Interviewer: The target is thioredoxin from Bacillales: MSILHADRQDIIKEIQMSNLVLIDCWAPWCPPCRMIGAVLEEVHQEFGLKIVKVNADENEDFISLFQVLGLPTLLLFQDGELVKRITGFQPKALLIESLKEWIN

The starting minibinder is: GFSGLTDDQLQRKLLKTMAKQQRDMLAAPGSAAAKRHAAIARELIANLKDPELKRFFQRTLKKVLQ

Here is the predicted structure of the unmutated complex.
């Protein structure tokens, strides 16, 4: 399953339809967002985690609703509920440790 | 009212309304604007036809700061 880009997709529909989905909030002006993107590709390939990338400049209402105050921000939804929030760059090992409760 | 709107239309209005509610709650909790946006959000949720979408927004509204 490939990483989805929500700039042309319904973010809420993806959250509702998925048992587990990680929302990657990013922006083009955010260099650490590119770094976490590479980490997320590896996590997706290794664990099959569904990832949806959300461009903050094009989704301001979503960003505001979920109080995304810094980038990058990762929001983990389990069965439609926000269960984990991670702000800032995380190297792969630390990210996996943070998500291990859900991605076993 | 909101009768006659599709779930897609209602969802878009909900996202916009609840984003405004969140901003108002952070700036001035309990303000008339925050209360008004919360009331609008509840009415929009009541008009959703998909019960899973309704539940998602009910949960989200409950978790947003007072």
């Amino acid at each position: 399953m490939s990483i989805l880009h929500a700039d042309r997709q319904d973010i809420i529909k993806e959250i509702q339809m998925s048992n587990l989905v990680l929302i990657d909030c990013w922006a083009p002006w955010c260099p650490p967002c590119r770094m976490i993107g590479a980490v997320l590709e590896e996590v997706h390939q290794e664990f099959g985690l569904k990832i949806v990338k959300v461009n903050a400049d094009e989704n301001e209402d979503f960003i505001s609703l979920f109080q995304v105050l810094g980038l990058p921000t990762l929001l983990l939804f389990q069965d439609g509920e926000l269960v984990k929030r991670i702000t800032g760059f995380q190297p792969k090992a630390l990210l996996i440790e943070s998500l291990k409760e859900w991605i076993n | 009212g909101f009768s006659g709107l599709t779930d897609d239309q209602l969802q878009r209005k909900l996202l916009k309304t609840m984003a405004k509610q969140q901003r108002d709650m952070l700036a001035a909790p309990g303000s008339a604007a925050a209360k008004r946006h919360a009331a609008i959000a509840r009415e929009l949720i009541a008009n959703l036809k998909d019960p899973e979408l309704k539940r998602f927004f009910q949960r989200t509204l409950k978790k947003v700061l007072q």

Designer: All structures and effects on binding described here are computed predictions, not laboratory measurements.

Interviewer: What happens with L26N in the binder's first helix and T60D in its third?

Designer: Predicted binding is weaker. In the parent, L26 grazes target Q67 and T60 rests on target L65, but this candidate cannot be placed reliably. A carboxylate beside leucine could be costly, though the edits cannot be judged separately. The starting design stays the parent.

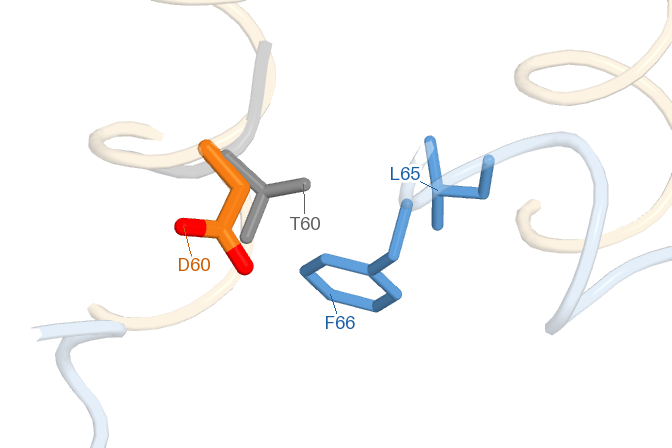
T60D overlaid on the parent's pose near target L65 and F66, with the old side chain gray, the new one orange and target residues blue. Dashes in these pictures mark polar contacts in a single prediction; only those that persist from model to model count as bonds in the text.

Interviewer: How about R12E, in the first helix?

Designer: It is expected to enhance affinity. R12 has no lasting partner, whereas E12 forms a salt bridge with target R8. That attraction plausibly outweighs having the negative target D61 nearby. Binder D8 also gains a backbone hydrogen bond with target Q9. This becomes the parent.

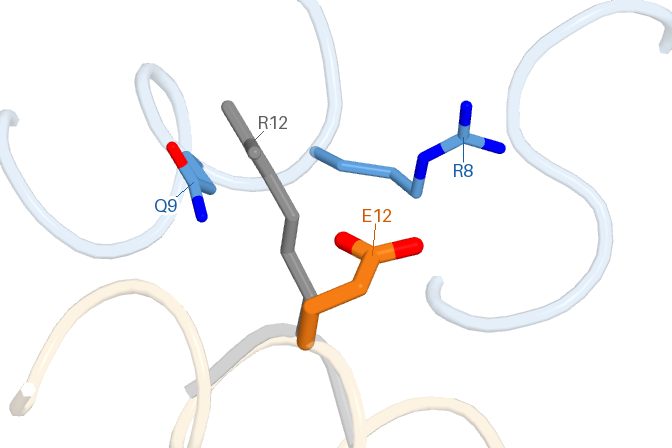
R12E beside target R8 and Q9.

Interviewer: What does F56Y do in the third helix?

Designer: It is predicted to destabilize the complex greatly, so it is dropped. F56 nestles among target I12, I15, Q16 and G80, and with tyrosine no dependable arrangement emerges. The added hydroxyl may lack room or a polar partner in this largely hydrophobic site.

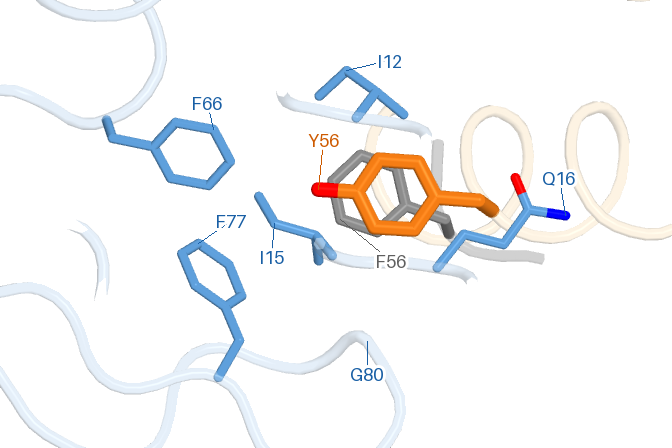
F56Y among target I12, I15, Q16, F66, F77 and G80.

Interviewer: And Q11E in the first helix, with L53A in the third?

Designer: The calculation disfavors the pair, and the parent stands. Q11 hydrogen-bonds to the backbone of target Q9 and lies against target I12, while L53 only brushes target I12 and Q16. The candidate's placement is uncertain. Glutamate cannot donate that hydrogen bond, a possible cause, but neither edit is isolated.

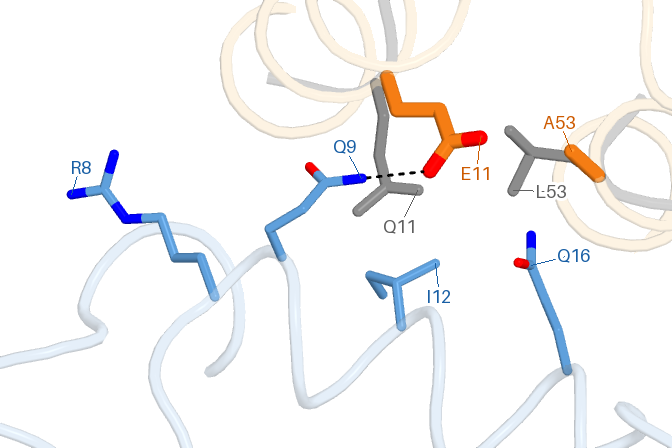
Q11E and L53A near target R8, Q9, I12 and Q16.

Interviewer: What about L15R and F57L, on those same helices?

Designer: This candidate is predicted to bind far more weakly and is set aside. Both L15 and F57 touch target I12, and L15 also meets target R8. Their replacements yield no trustworthy pose. Arginine may be repelled by target R8, and leucine may cover target I12 less well.

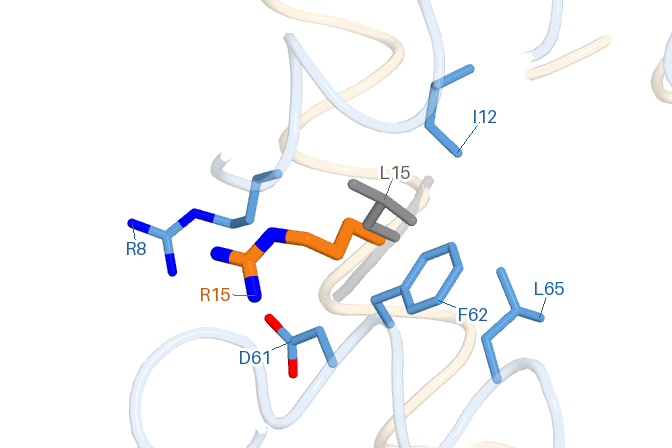
L15R overlaid on the parent's pose near target R8, I12, D61, F62 and L65.

Interviewer: Suppose L15M is paired with E52K, in the third helix?

Designer: Predicted binding is about the same, so the parent remains. M15 keeps leucine's contact with target I12 and trades target R8 for D61, F62 and L65. K52 loses the backbone hydrogen bond that E52 makes with target Q16. Methionine seems an acceptable hydrophobic substitute, although the edits could offset each other.

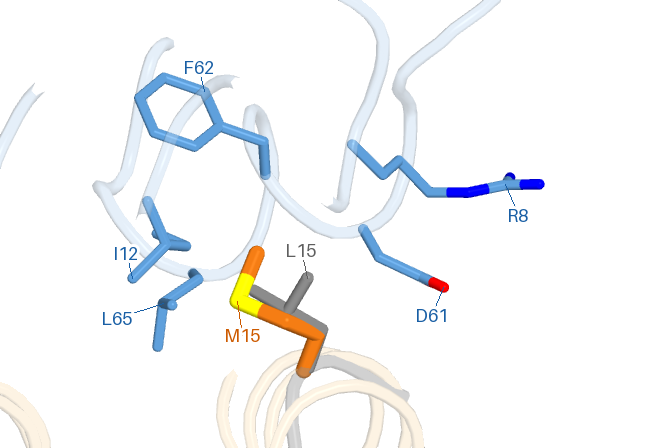
L15M among target R8, I12, D61, F62 and L65.

Interviewer: How does Q11R fare?

Designer: Expected affinity hardly changes, and the edit is not kept. Arginine retains the contact with target I12 and reaches target K13, but loses the hydrogen bond to target Q9. The extra packing may be balanced by that loss and by the lysine's like charge.

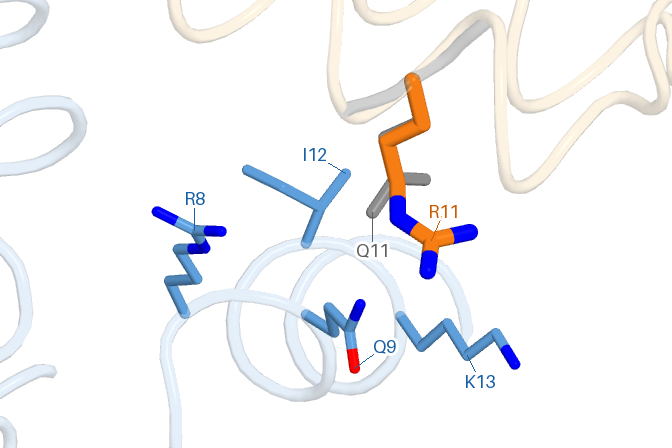
Q11R beside target R8, Q9, I12 and K13.

Interviewer: What if L26N comes with F57W?

Designer: The candidate is predicted to bind more tightly and becomes the parent. N26 hydrogen-bonds to target Q67, where leucine has no consistent contact. W57 keeps phenylalanine's contact with target I12 and extends to target L65, although binder Q11 lets go of target Q9 and I12. Either edit could be responsible. Seeing N26 accommodated makes T60D the likelier problem in the earlier pair.

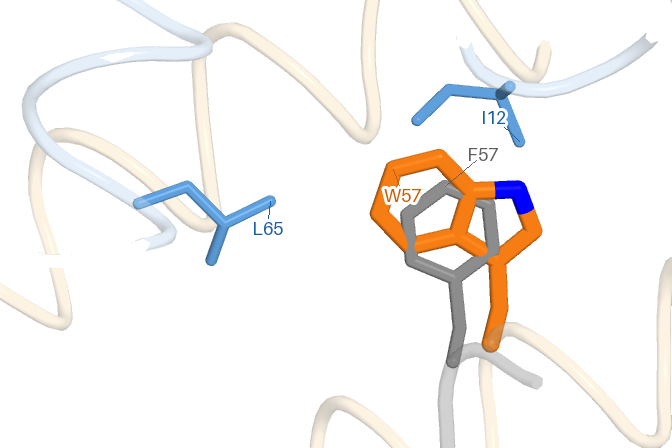
F57W with target I12 and L65.

Interviewer: And L53A by itself?

Designer: Predicted binding is much stronger, so it is carried forward. L53 leans on target Q16, which alanine scarcely reaches. Meanwhile binder Q11 gains a hydrogen bond to that glutamine, binder L15 meets target I12, and binder R23 forms a salt bridge with target D61. Removing bulk apparently lets the helices settle better. That casts suspicion on Q11E in the earlier pairing, though the parent differs.

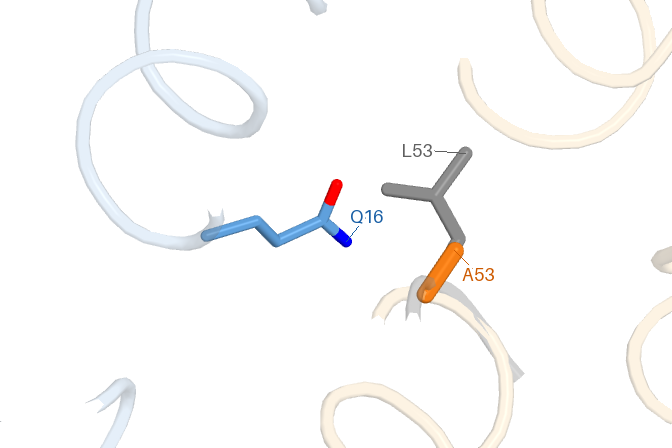
L53A next to target Q16.

Interviewer: What comes of A19V, in the first helix?

Designer: It is expected to reduce affinity sharply, so alanine stays. Both side chains touch target D61. With valine, despite some new contacts elsewhere, binder M18 leaves target L65 and binder R23 loses its bonds to target D61 and S64. The branched side chain probably shifts the helix where it approaches closely.

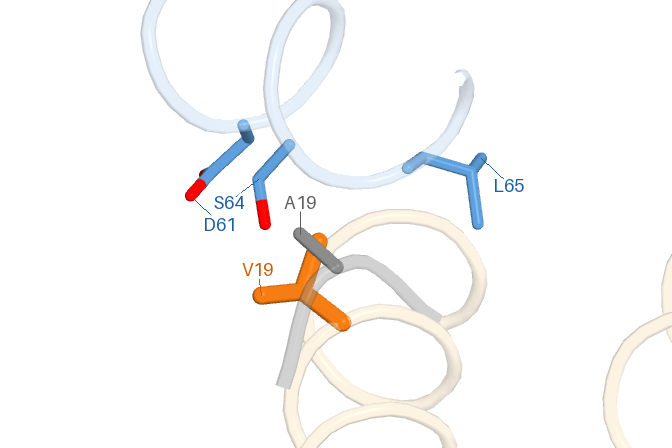
A19V near target D61, S64 and L65.

Interviewer: How about L15H with R23T, both in the first helix?

Designer: They are strongly disfavored by the calculation, and neither is kept. L15 lies against target R8, I12 and D61, whereas H15 merely skims target G70. T23 loses arginine's bonds to target D61 and S64, and binder M18 and T60 both leave target L65. This suggests a displaced binder, perhaps because histidine is too polar for leucine's place.

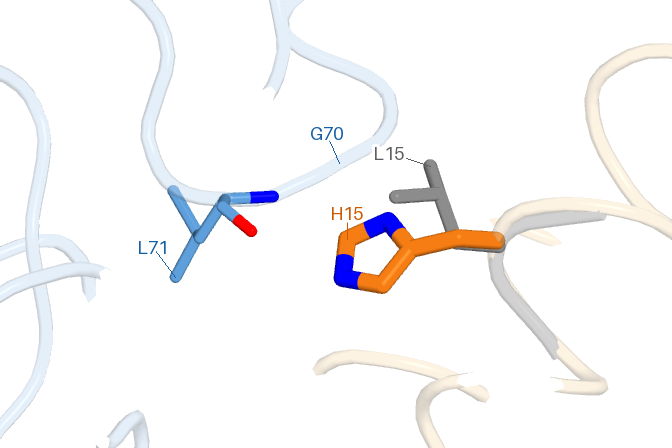
L15H near target G70 and L71, with the parent overlaid on the candidate's pose.

Interviewer: What about A19R, together with R59H in the third helix?

Designer: Much weaker binding is predicted, and the parent is retained. R19 adds a salt bridge to target D61 and touches target S64, but binder R23 loses its bonds to both. H59 stays against target E81 without arginine's hydrogen bond to the backbone of target G80. As with valine, bulk at binder position 19 may disturb the fit, though R59H could contribute.

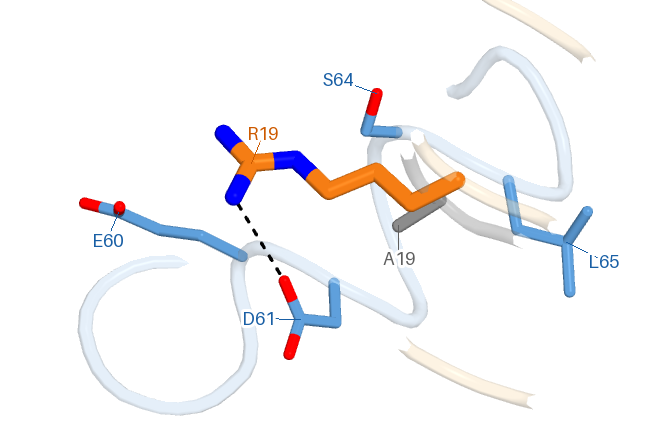
A19R among target E60, D61, S64 and L65.

Interviewer: What is the effect of W57N?

Designer: It is predicted to destabilize the complex severely, so tryptophan stays. W57 spans target I12 and L65, while asparagine only grazes target Q16. Binder L15 also loses target I12. A small polar side chain presumably leaves this hydrophobic patch poorly covered.

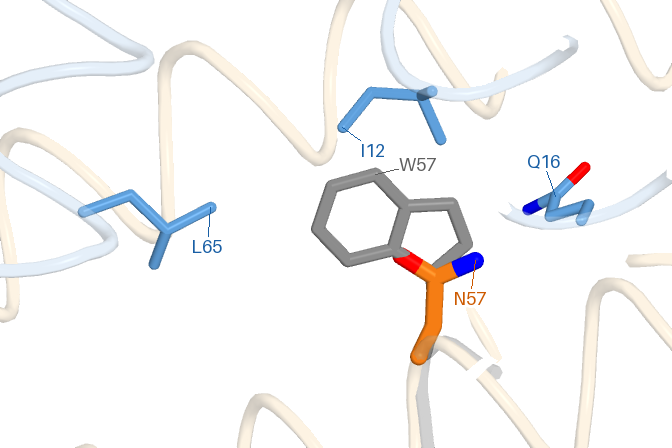
W57N with target I12, Q16 and L65.

Interviewer: And E52T?

Designer: Predicted binding is essentially unchanged, and so is the parent. Threonine sits against target Q16, which glutamate hardly reaches in this parent. Together with the lysine candidate, this suggests that binder position 52 is tolerant.

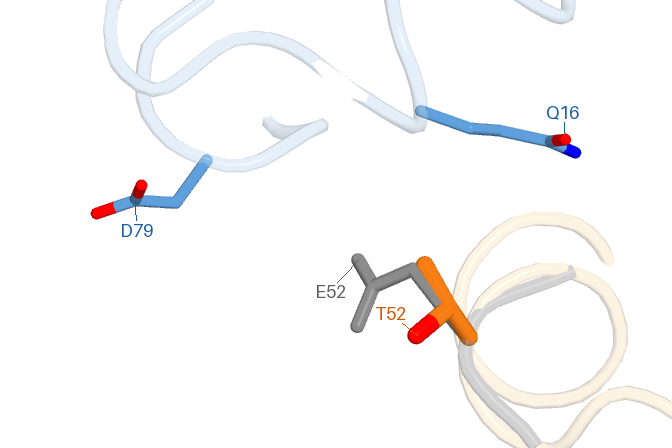
E52T near target Q16 and D79.

Interviewer: What do K16H and Q21V do in the first helix?

Designer: They are predicted to stabilize the complex, giving a new parent. K16 only brushes target D61, whereas H16 rests against it and forms a hydrogen bond. Neither Q21 nor V21 engages the target consistently. Elsewhere, binder R59 exchanges its hydrogen bond to target G80 for a salt bridge with target E81. Histidine offers the more visible explanation, but an indirect effect of valine remains possible.

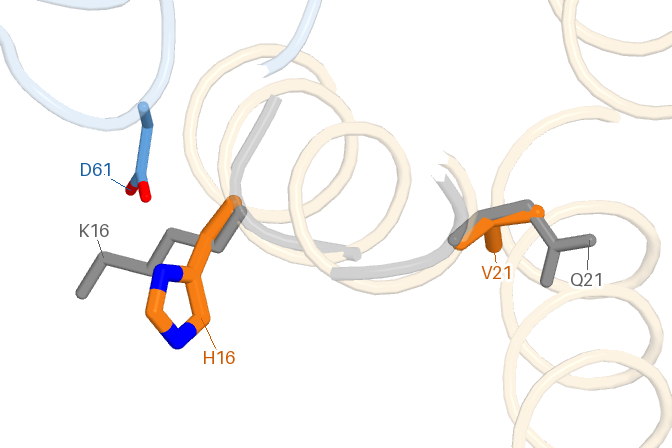
K16H and Q21V with target D61.

Interviewer: How does S31G, in a binder loop, compare?

Designer: The calculation has no real preference, so serine stays. Neither residue holds a contact with the target, which fits the lack of effect.

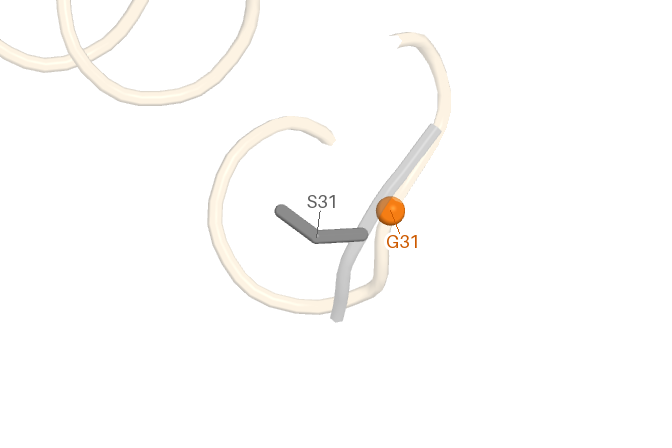
S31G, with no target residue close enough to draw.

Interviewer: What happens with R23V?

Designer: Expected affinity stays about level, and the edit is not adopted. Valine gives up the salt bridge with target D61 and the hydrogen bond to target S64, so the contacts do not explain this result. It cautions against blaming those lost bonds alone for the outcomes at binder position 19, and points toward L15H in the pair containing R23T.

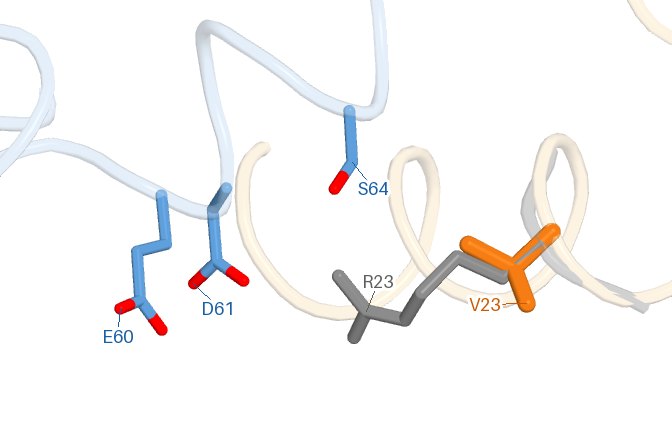
R23V beside target E60, D61 and S64.

Interviewer: And A53Y with W57Y?

Designer: This candidate is predicted to bind much more weakly and is dropped. Unlike alanine, Y53 presses against target K13 and Q16, and binder Q11 loses its hydrogen bond to the latter. Y57 keeps target I12 but loses target L65. Renewed crowding and reduced hydrophobic coverage are both plausible causes.

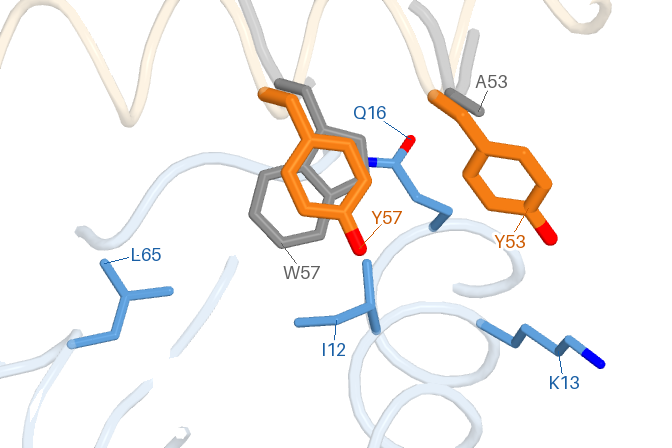
A53Y and W57Y near target I12, K13, Q16 and L65.

Interviewer: Which design comes out best overall?

Designer: The one carrying R12E, K16H, Q21V, L26N, L53A and F57W. Its interface is modelled with confidence, and it is predicted to bind far more tightly than the start.

Its sequence is: GFSGLTDDQLQEKLLHTMAKVQRDMNAAPGSAAAKRHAAIARELIANLKDPEAKRFWQRTLKKVLQ

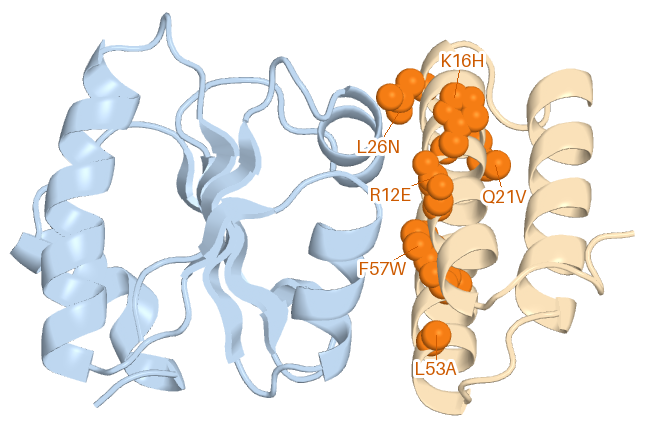
The whole final complex, with the target pale blue, the binder pale orange and side chains that differ from the start as orange spheres.

Interviewer: So what does this target want from a binder?

Designer: The predictions favor hydrophobic coverage of target I12, I15 and L65. On the binder, that means phenylalanine at 56, a large aromatic such as tryptophan at 57, and leucine or perhaps methionine at 15, supported by M18 and T60. They also favor alanine at binder positions 19 and 53, apparently so the helices can sit close.

Around that core, the favored designs offer polar partners: binder E12 near target R8 and Q9, binder H16 at target D61, and binder N26 at target Q67. Only E12 is assessed alone, and its initial salt bridge is absent from the final model. Binder positions 23, 31 and 52 appear more forgiving.

The calculations argue against a hydroxyl on binder residue 56, a small polar residue at 57, and bulk at 19 or 53. Less certainly, because the edits come in pairs, they disfavor polar or charged residues at binder position 15 and acids at 11 or 60. Overall, they favor a close hydrophobic fit more consistently than any individual salt bridge.